Interviewer: This site on the sporulation protein YabP, from Oscillospiraceae, mixes exposed strands and acidic side chains with a greasy, aromatic helix. A nanobody has to cover the grease without stranding polar groups.

The target, possibly one domain of the protein, is: MEEEKRHFITMENREKLTITEVEDVESFDEEKVVVYTSMGTMTVIGSEFRIHKLNVEDGQLVIEGEIDEIKYSQTRETSNQGGFFSRLFQ

The starting nanobody is: QVQLQESGGGLVQPGGSLRLSCAASGLGFVILAIGWFRQAPGKEREFVAMIRWIGGRTDYADSVKGRFTISRDNGKNTVYLQMDSLKPEDTAVYYCAAGYVGIDTPIKDGLLASWGQGTQVTVSS

Folding the sequences together gives this model.
């Protein structure tokens, strides 16, 4: 029996954020993280961000830092700018 | 840092095929994407293909779409570039590159990058 997959976020002390059902990482720097999830695009604003864990099989991302803002948008990828990663390889 | 080892280059006739491999290794890092670039003598290095680690999304340069396929091996940090219908203009040194981040370290500009040493692909009649 397959369980229905669900998107969760868990925030501890505004310092540790666990995100499930991550489908792609759009960008990641010390003040801003943008990820695509099963429930939409998620933007996290803060400071001193670092990755604690990224499990590609489970789609789990754990970030640490100071978390100021968490926003969702329903915009999937509509413009193909090559993304954050393609700019890195140019 | 992440280390990359390319393999699979060689000499092939026009219309032939080659498969390049890029094996990534390193501790304390998370790979976010691996891609291929190429450089012909006297020309600038150009993007060929990229695969994102989460989700497996791929991107290709227009000049190779429909002929080249990038893929990865689940359970290994290895990426492949299948090159079919090769043409003389595909002759170049092919480099793999990885974008990655350190675990539990501050991220100043997002990704770190590592490059392989390159593998020669020659398409000659």
């Amino acid at each position: 029996m397959e369980e229905e997959k669900r998107h969760f976020i868990t925030m501890e002390n505004r310092e540790k954020l666990t995100i499930t059902e991550v489908e792609d990482v759009e960008s990641f720097d010390e003040e801003k993280v943008v990820v695509y999830t099963s429930m939409g695009t998620m933007t996290v604003i803060g400071s001193e961000f670092r990755i604690h864990k990224l499990n590609v099989e489970d789609g789990q991302l754990v970030i640490e830092g100071e978390i100021d803002e968490i926003k969702y948008s329903q915009t999937r990828e509509t413009s193909n700018q090559g993304g954050f990663f393609s700019r890195l390889f140019q | 840092q992440v280390q990359l080892q390319e393999s699979g280059g060689g000499l092939v006739q026009p219309g032939g095929s080659l498969r390049l491999s890029c094996a990534a290794s390193g501790l304390g890092f998370v790979i976010l994407a691996i891609g291929w670039f190429r450089q012909a003598p006297g020309k600038e290095r150009e993007f060929v293909a990229m695969i994102r680690w989460i989700g497996g999304r791929t991107d290709y340069a227009d000049s190779v779409k429909g002929r080249f396929t990038i893929s990865r091996d689940n359970g290994k940090n290895t990426v492949y570039l299948q090159m079919d219908s090769l043409k003389p203009e595909d002759t170049a040194v092919y480099y793999c590159a990885a974008g990655y981040v350190g675990i539990d370290t501050p991220i100043k500009d997002g990704l770190l990058a590592s490059w392989g040493q390159g593998t020669q692909v020659t398409v000659s009649s």

How should I read the comparisons?

Designer: Every structure and binding outcome here comes from computation, not experiment. Numbering runs sequentially along each chain, without an antibody scheme. Mutations are always in the binder, and each design is built on and compared with the best so far, the working design.

Interviewer: Would tryptophan 53 to valine with leucine 111 to methionine bind better or worse than the start?

Designer: Neither; it is predicted to bind about the same. Position 53 in CDR2 still rests on target Val56, and 111 in CDR3 on target Phe84 and Leu88. Both spots seem to tolerate another hydrophobic shape.

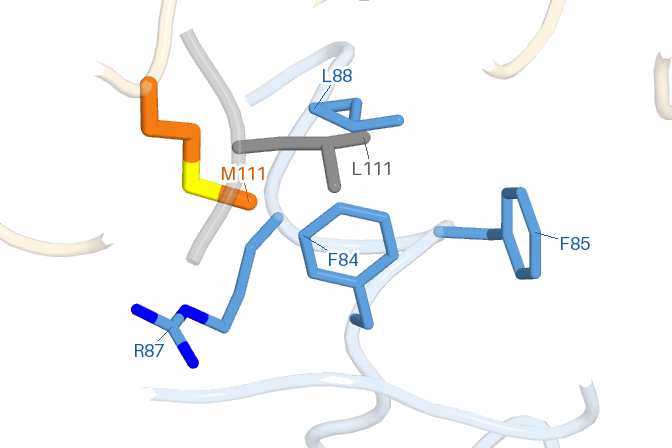
Leucine 111 to methionine near target Phe84, Phe85, Arg87 and Leu88, with the old side chain gray, the new one orange and target residues blue. In every panel, a dashed line is a polar contact in that particular model; the text goes by what most predictions agree on, which may be fewer bonds.

Interviewer: Does isoleucine 103 to proline with leucine 111 to lysine strengthen or weaken the complex?

Designer: It weakens the modelled complex. In CDR3, Pro103 gives up target His52, and neighboring Asp104 loses its backbone hydrogen bond to target Ile51. Lys111 leaves target Phe84 and brings positive charge near target Arg87. Either mutation could be responsible.

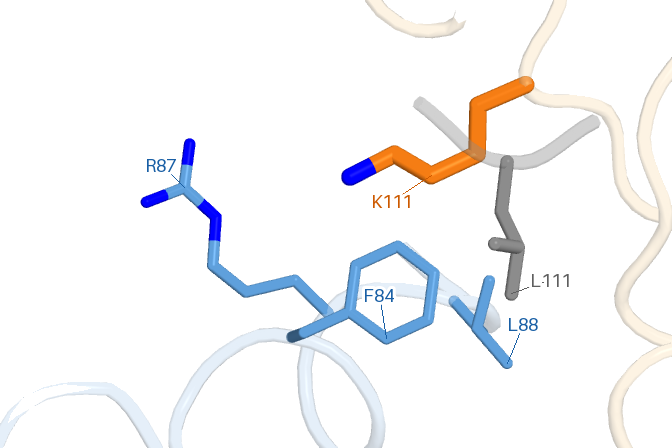
Leucine 111 to lysine near target Phe84, Arg87 and Leu88, with the old binder laid onto the new pose.

Interviewer: Where does isoleucine 34 to methionine stand against the working design?

Designer: Level with it in predicted binding. This CDR1 residue only grazes target Phe89, and methionine finds no lasting contact, so little seems to be at stake.

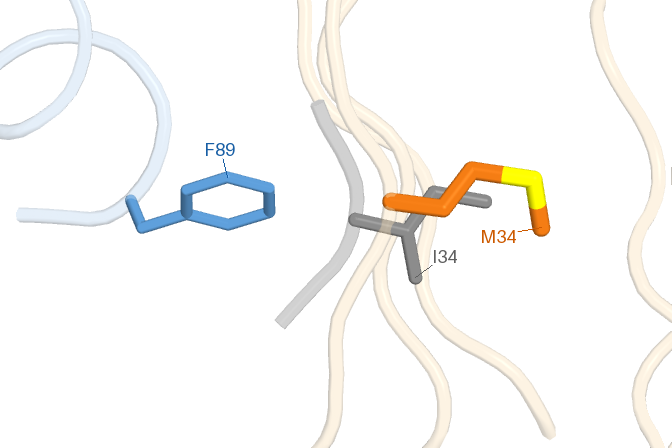
Isoleucine 34 to methionine near target Phe89.

Interviewer: Take aspartate 109 to asparagine with leucine 111 to isoleucine. Which binds more strongly, this or the working design?

Designer: They look equivalent in the prediction. Position 109 in CDR3 has no stable partner with or without its charge. Ile111 keeps target Phe84 and Leu88 and adds Phe28, while binder Ala33 slips off target Phe89, perhaps an even trade.

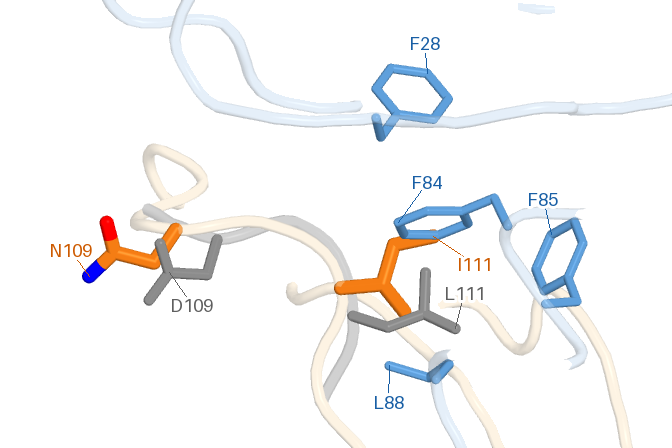
Leucine 111 to isoleucine and aspartate 109 to asparagine, with target Phe28, Phe84, Phe85 and Leu88.

Interviewer: How does valine 30 to asparagine with glycine 35 to arginine change binding?

Designer: It erodes predicted binding. In CDR1, Asn30 trades target Leu54 for Ile51. Arg35 reaches target Phe89, which glycine only brushed, but binder Met50 loses that ring and binder Val101 loses target Ile51. Polar groups may sit poorly against these greasy surfaces.

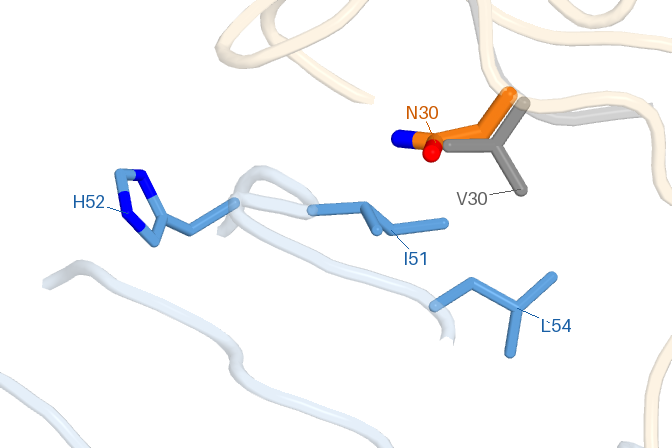
Valine 30 to asparagine near target Ile51, His52 and Leu54.

Interviewer: With arginine 57 to serine and leucine 111 to isoleucine, does the binder become less sticky?

Designer: No, it is expected to be equally sticky. Ser57 in CDR2 drops the salt bridge to target Asp24, while Ile111 preserves the packing against target Phe84 and Leu88. That bridge may be dispensable because binder Arg52 also pairs with Asp24. The start remains the working design.

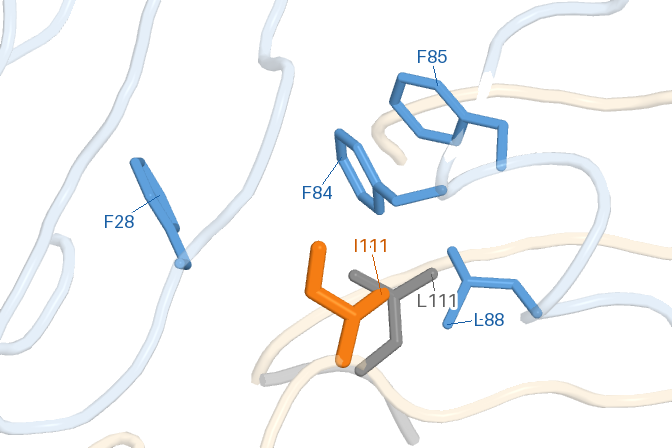
Leucine 111 to isoleucine among target Phe28, Phe84, Phe85 and Leu88.

Interviewer: Would isoleucine 107 to valine bind better or worse?

Designer: About the same, by prediction. The shorter CDR3 side chain still lies against target Phe28 and Asp29, and its backbone hydrogen bond moves from target Phe49 to Glu30. The missing carbon seems unimportant.

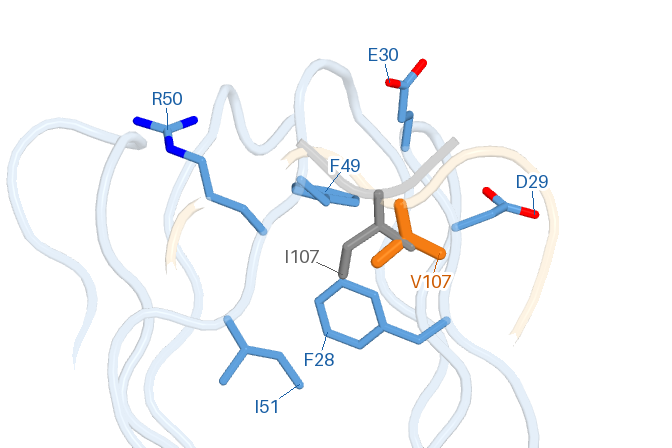
Isoleucine 107 to valine near target Phe28, Asp29, Glu30 and Phe49.

Interviewer: Does leucine 112 to threonine strengthen or weaken the complex?

Designer: It strengthens the predicted complex and becomes the working design. Either residue at this CDR3 position hardly meets target Leu88, so direct contact doesn't explain it. Elsewhere, binder Leu32 gains target Phe28 and Leu88, and binder Ala113 gains target Phe89. The smaller, more polar residue may let the loops settle differently.

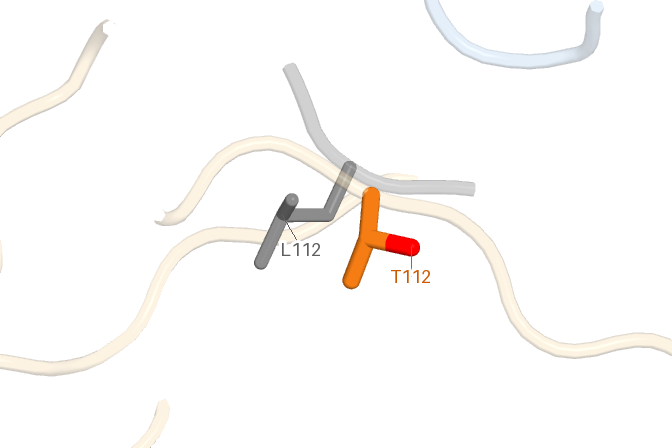
Leucine 112 to threonine, with no target residue close enough to be drawn.

Interviewer: Where does valine 30 to isoleucine with arginine 52 to leucine stand?

Designer: Behind the working design in predicted binding. Ile30 keeps target Ile51 and Leu54 and adds Lys53. Leu52 in CDR2 still touches target Phe85, but cannot make arginine's salt bridge to target Asp24 or its hydrogen bond to the Val25 backbone. Those polar losses are the likelier cause.

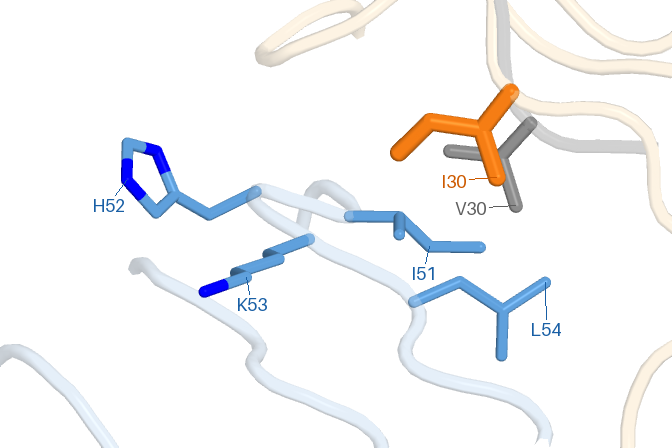
Valine 30 to isoleucine near target Ile51, His52, Lys53 and Leu54.

Interviewer: How does alanine 33 to isoleucine with aspartate 104 to glutamate rank against the working design?

Designer: The working design is predicted to bind more strongly. Glu104 repeats aspartate's hydrogen bonds to target Ile51 and His52, and remains near the like charge of target Glu64. Ile33 in CDR1 keeps target Phe85 but loses Phe89, as does binder Met50. Bulk at 33 may disturb the fit against the helix.

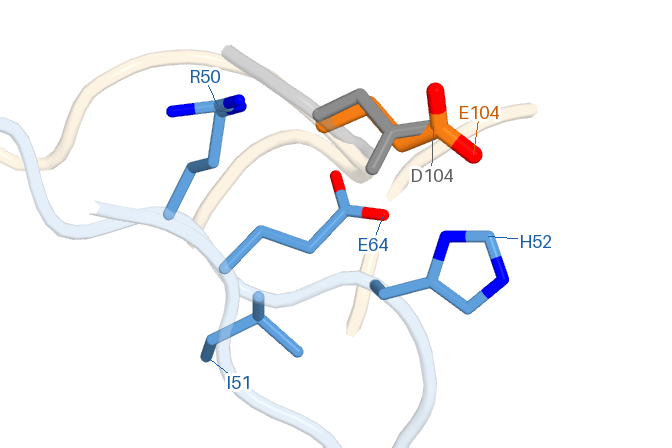
Aspartate 104 to glutamate near target Arg50, Ile51, His52 and Glu64.

Interviewer: What does alanine 33 to proline with leucine 111 to isoleucine do to binding?

Designer: It lowers computed binding. Pro33 exchanges target Phe89 for Phe84, which both Ile111 and binder Leu32 lose. Since earlier designs tolerate Ile111, I suspect the rigid proline, though this pairing cannot prove it.

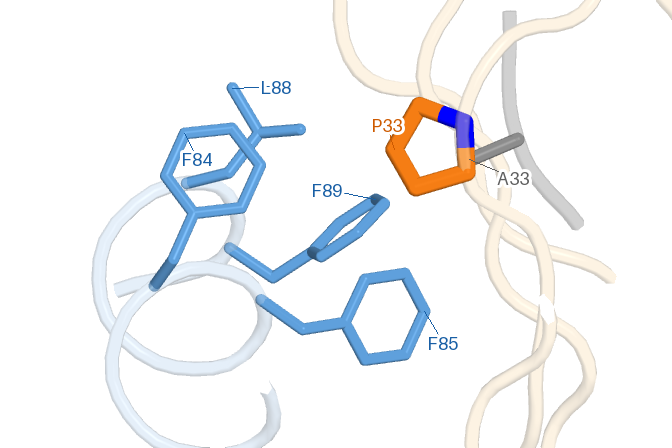
Alanine 33 to proline near target Phe84, Phe85, Leu88 and Phe89.

Interviewer: Does isoleucine 31 to phenylalanine with arginine 52 to leucine make the binder less sticky?

Designer: Yes, less sticky in the model, and the pose shifts. Position 31 in CDR1 only skims target Leu54 either way. Leu52 lies against target Asp24 with no charge to offer, and the hydrogen bond to target Val25 disappears. Both designs carrying Leu52 fall behind, which points to the arginine without isolating it.

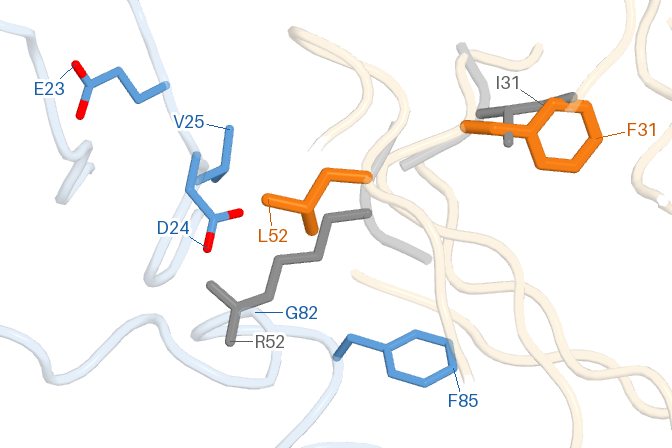
Arginine 52 to leucine and isoleucine 31 to phenylalanine, with target Glu23, Asp24, Val25 and Phe85.

Interviewer: Would tryptophan 53 to phenylalanine with glycine 99 to arginine bind better or worse?

Designer: Better, in the prediction, and both mutations join Thr112 in the working design. Phe53 keeps target Val56. Gly99 in CDR3 scarcely reaches the helix, whereas Arg99 forms a salt bridge with target Asp24, hydrogen bonds to the backbone of target Val25 and Glu26, and leans on target Phe84. Its long, positive side chain suits an acidic strand with available carbonyls. It is the plausible driver, but the pose also shifts and neither mutation appears alone.

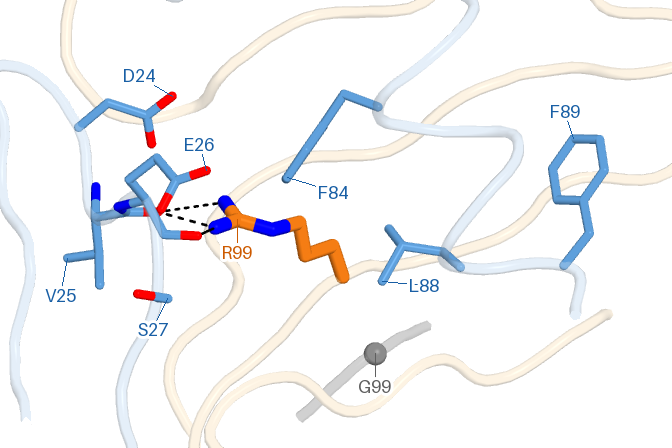
Glycine 99 to arginine near target Asp24, Val25, Glu26 and Phe84.

Interviewer: Does isoleucine 54 to glycine with glycine 110 to serine strengthen or weaken the complex?

Designer: It greatly weakens the predicted complex. Ile54 in CDR2 covers target Val22, Glu23 and Val56, and glycine leaves them almost untouched. Ser110 in CDR3 turns a faint contact with target Phe28 into a hydrogen bond to its backbone. That probably cannot repay the lost packing, though replacing glycine may itself strain the loop.

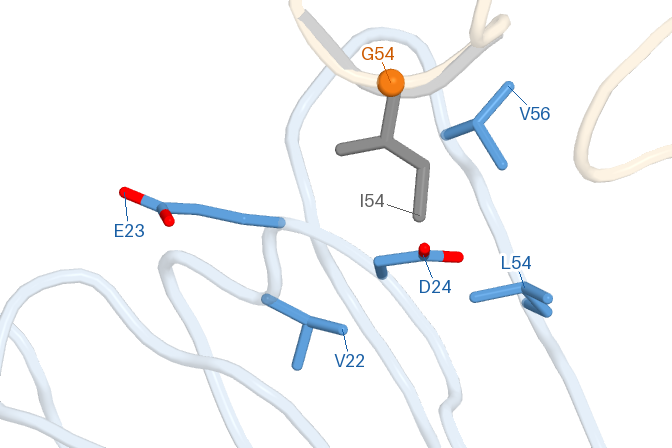
Isoleucine 54 to glycine near target Val22, Glu23 and Val56.

Interviewer: Where does leucine 32 to lysine with glycine 35 to valine stand?

Designer: It trails the working design in computed binding. In CDR1, Leu32 nestles against target Val25, while lysine bonds to that residue's backbone and touches target Leu54. Val35 reaches target Phe84, but framework Trp115 loses target Phe89. Burying a charge or crowding the helix could outweigh the new contacts.

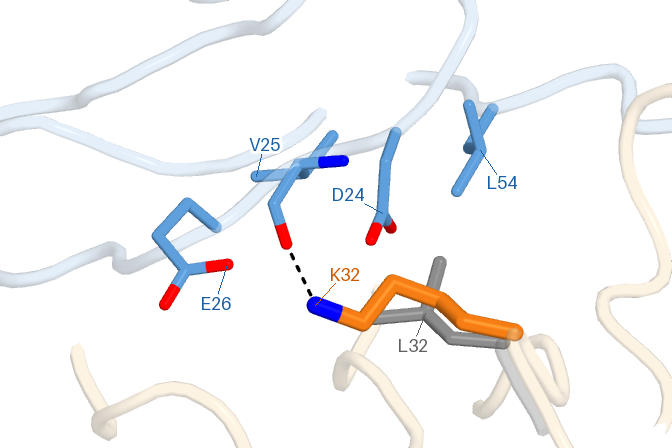
Leucine 32 to lysine near target Asp24, Val25, Glu26 and Leu54.

Interviewer: Which binds more strongly, isoleucine 103 to tyrosine or the working design?

Designer: The working design, according to the prediction. Tyrosine spreads from target Ile51 onto His52 and Lys53, but binder Asp104 loses its hydrogen bond and packing with His52. The ring apparently gains surface at its neighbor's expense.

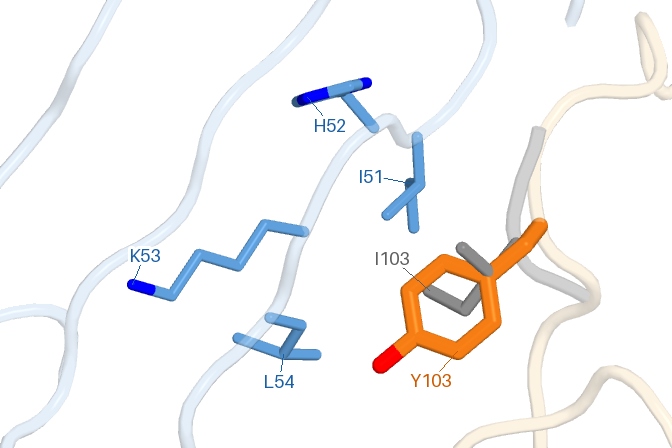
Isoleucine 103 to tyrosine near target Ile51, His52, Lys53 and Leu54.

Interviewer: How does arginine 99 to lysine with valine 101 to threonine change binding?

Designer: Predicted binding falls sharply. Lys99 keeps target Phe84 but loses the Asp24 salt bridge and the backbone bonds to Val25 and Glu26. Charge alone seems insufficient, perhaps because arginine's flat guanidinium donates hydrogen bonds across a wider span. Thr101 in CDR3 still meets target Ile51, though its hydroxyl may add to the cost.

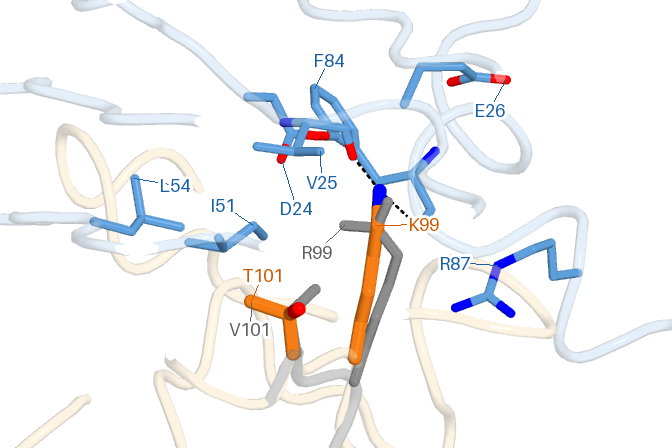
Arginine 99 to lysine and valine 101 to threonine, with target Asp24, Val25, Glu26, Ile51 and Phe84.

Interviewer: With alanine 33 to glycine and leucine 111 to isoleucine, does the binder become less sticky?

Designer: No, it is predicted to become stickier, and both mutations carry forward. In the current pose Ala33 has no firm contact and Leu111 only light ones. Gly33 brushes target Phe84 and Phe85, while Ile111 fits against target Val25, Ser27 and Phe28 and makes a backbone hydrogen bond to Arg87. Binder Arg99 also gains a bond to the backbone of target Phe84. Ile111 brings no gain in the earlier combinations, so its value may depend on the new pose or on room left by glycine.

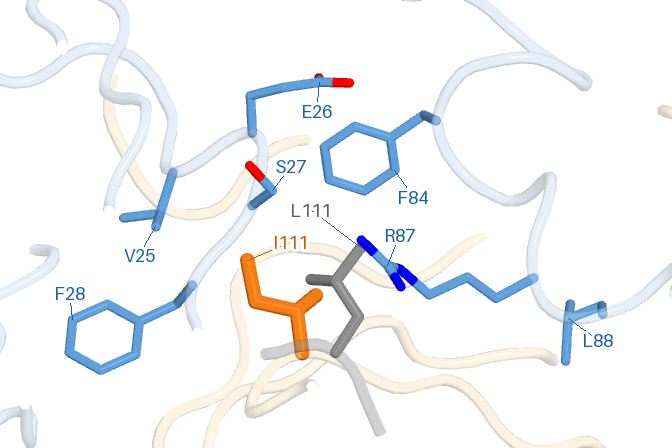
Leucine 111 to isoleucine near target Val25, Ser27, Phe28 and Arg87.

Interviewer: Which design is best overall?

Designer: That one, carrying Gly33, Phe53, Arg99, Ile111 and Thr112. It is predicted to bind far better than the start, although the modelled interface is only moderately certain.

Its sequence is: QVQLQESGGGLVQPGGSLRLSCAASGLGFVILGIGWFRQAPGKEREFVAMIRFIGGRTDYADSVKGRFTISRDNGKNTVYLQMDSLKPEDTAVYYCAARYVGIDTPIKDGITASWGQGTQVTVSS

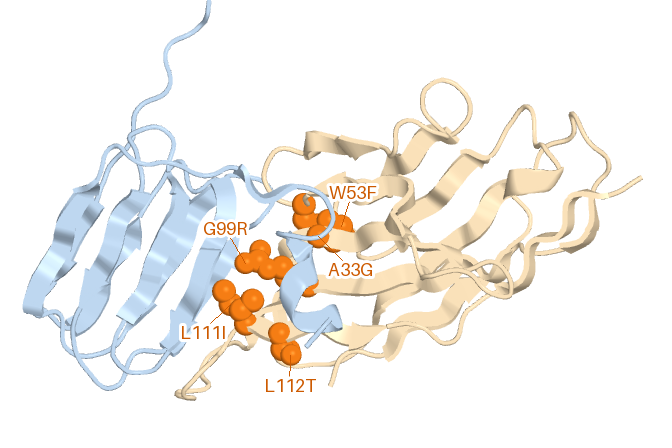
The whole final complex, with the target pale blue, the binder pale orange and side chains that differ from the start as orange spheres.

Interviewer: What does this target want from a binder?

Designer: The predictions favor arginines at binder positions 52 and 99, both pairing with target Asp24, with Arg99 also gripping the strand backbone. They favor hydrophobic residues around that polar center: Phe53 and Ile54 over target Val56, Val101 and Ile103 on target Ile51, and Ile111 against target Phe28. Binder Phe37, Met50 and Trp115 cover the aromatic helix, while binder positions 104, 107 and 110 hydrogen bond backbone to backbone with the strands.

Small residues are favored at 33 and 35, and threonine over leucine at 112. The models argue against proline or tyrosine at 103, lysine at 32, 99 or 111, leucine at 52 and glycine at 54. Most of those warnings come from paired mutations, so they remain inferences.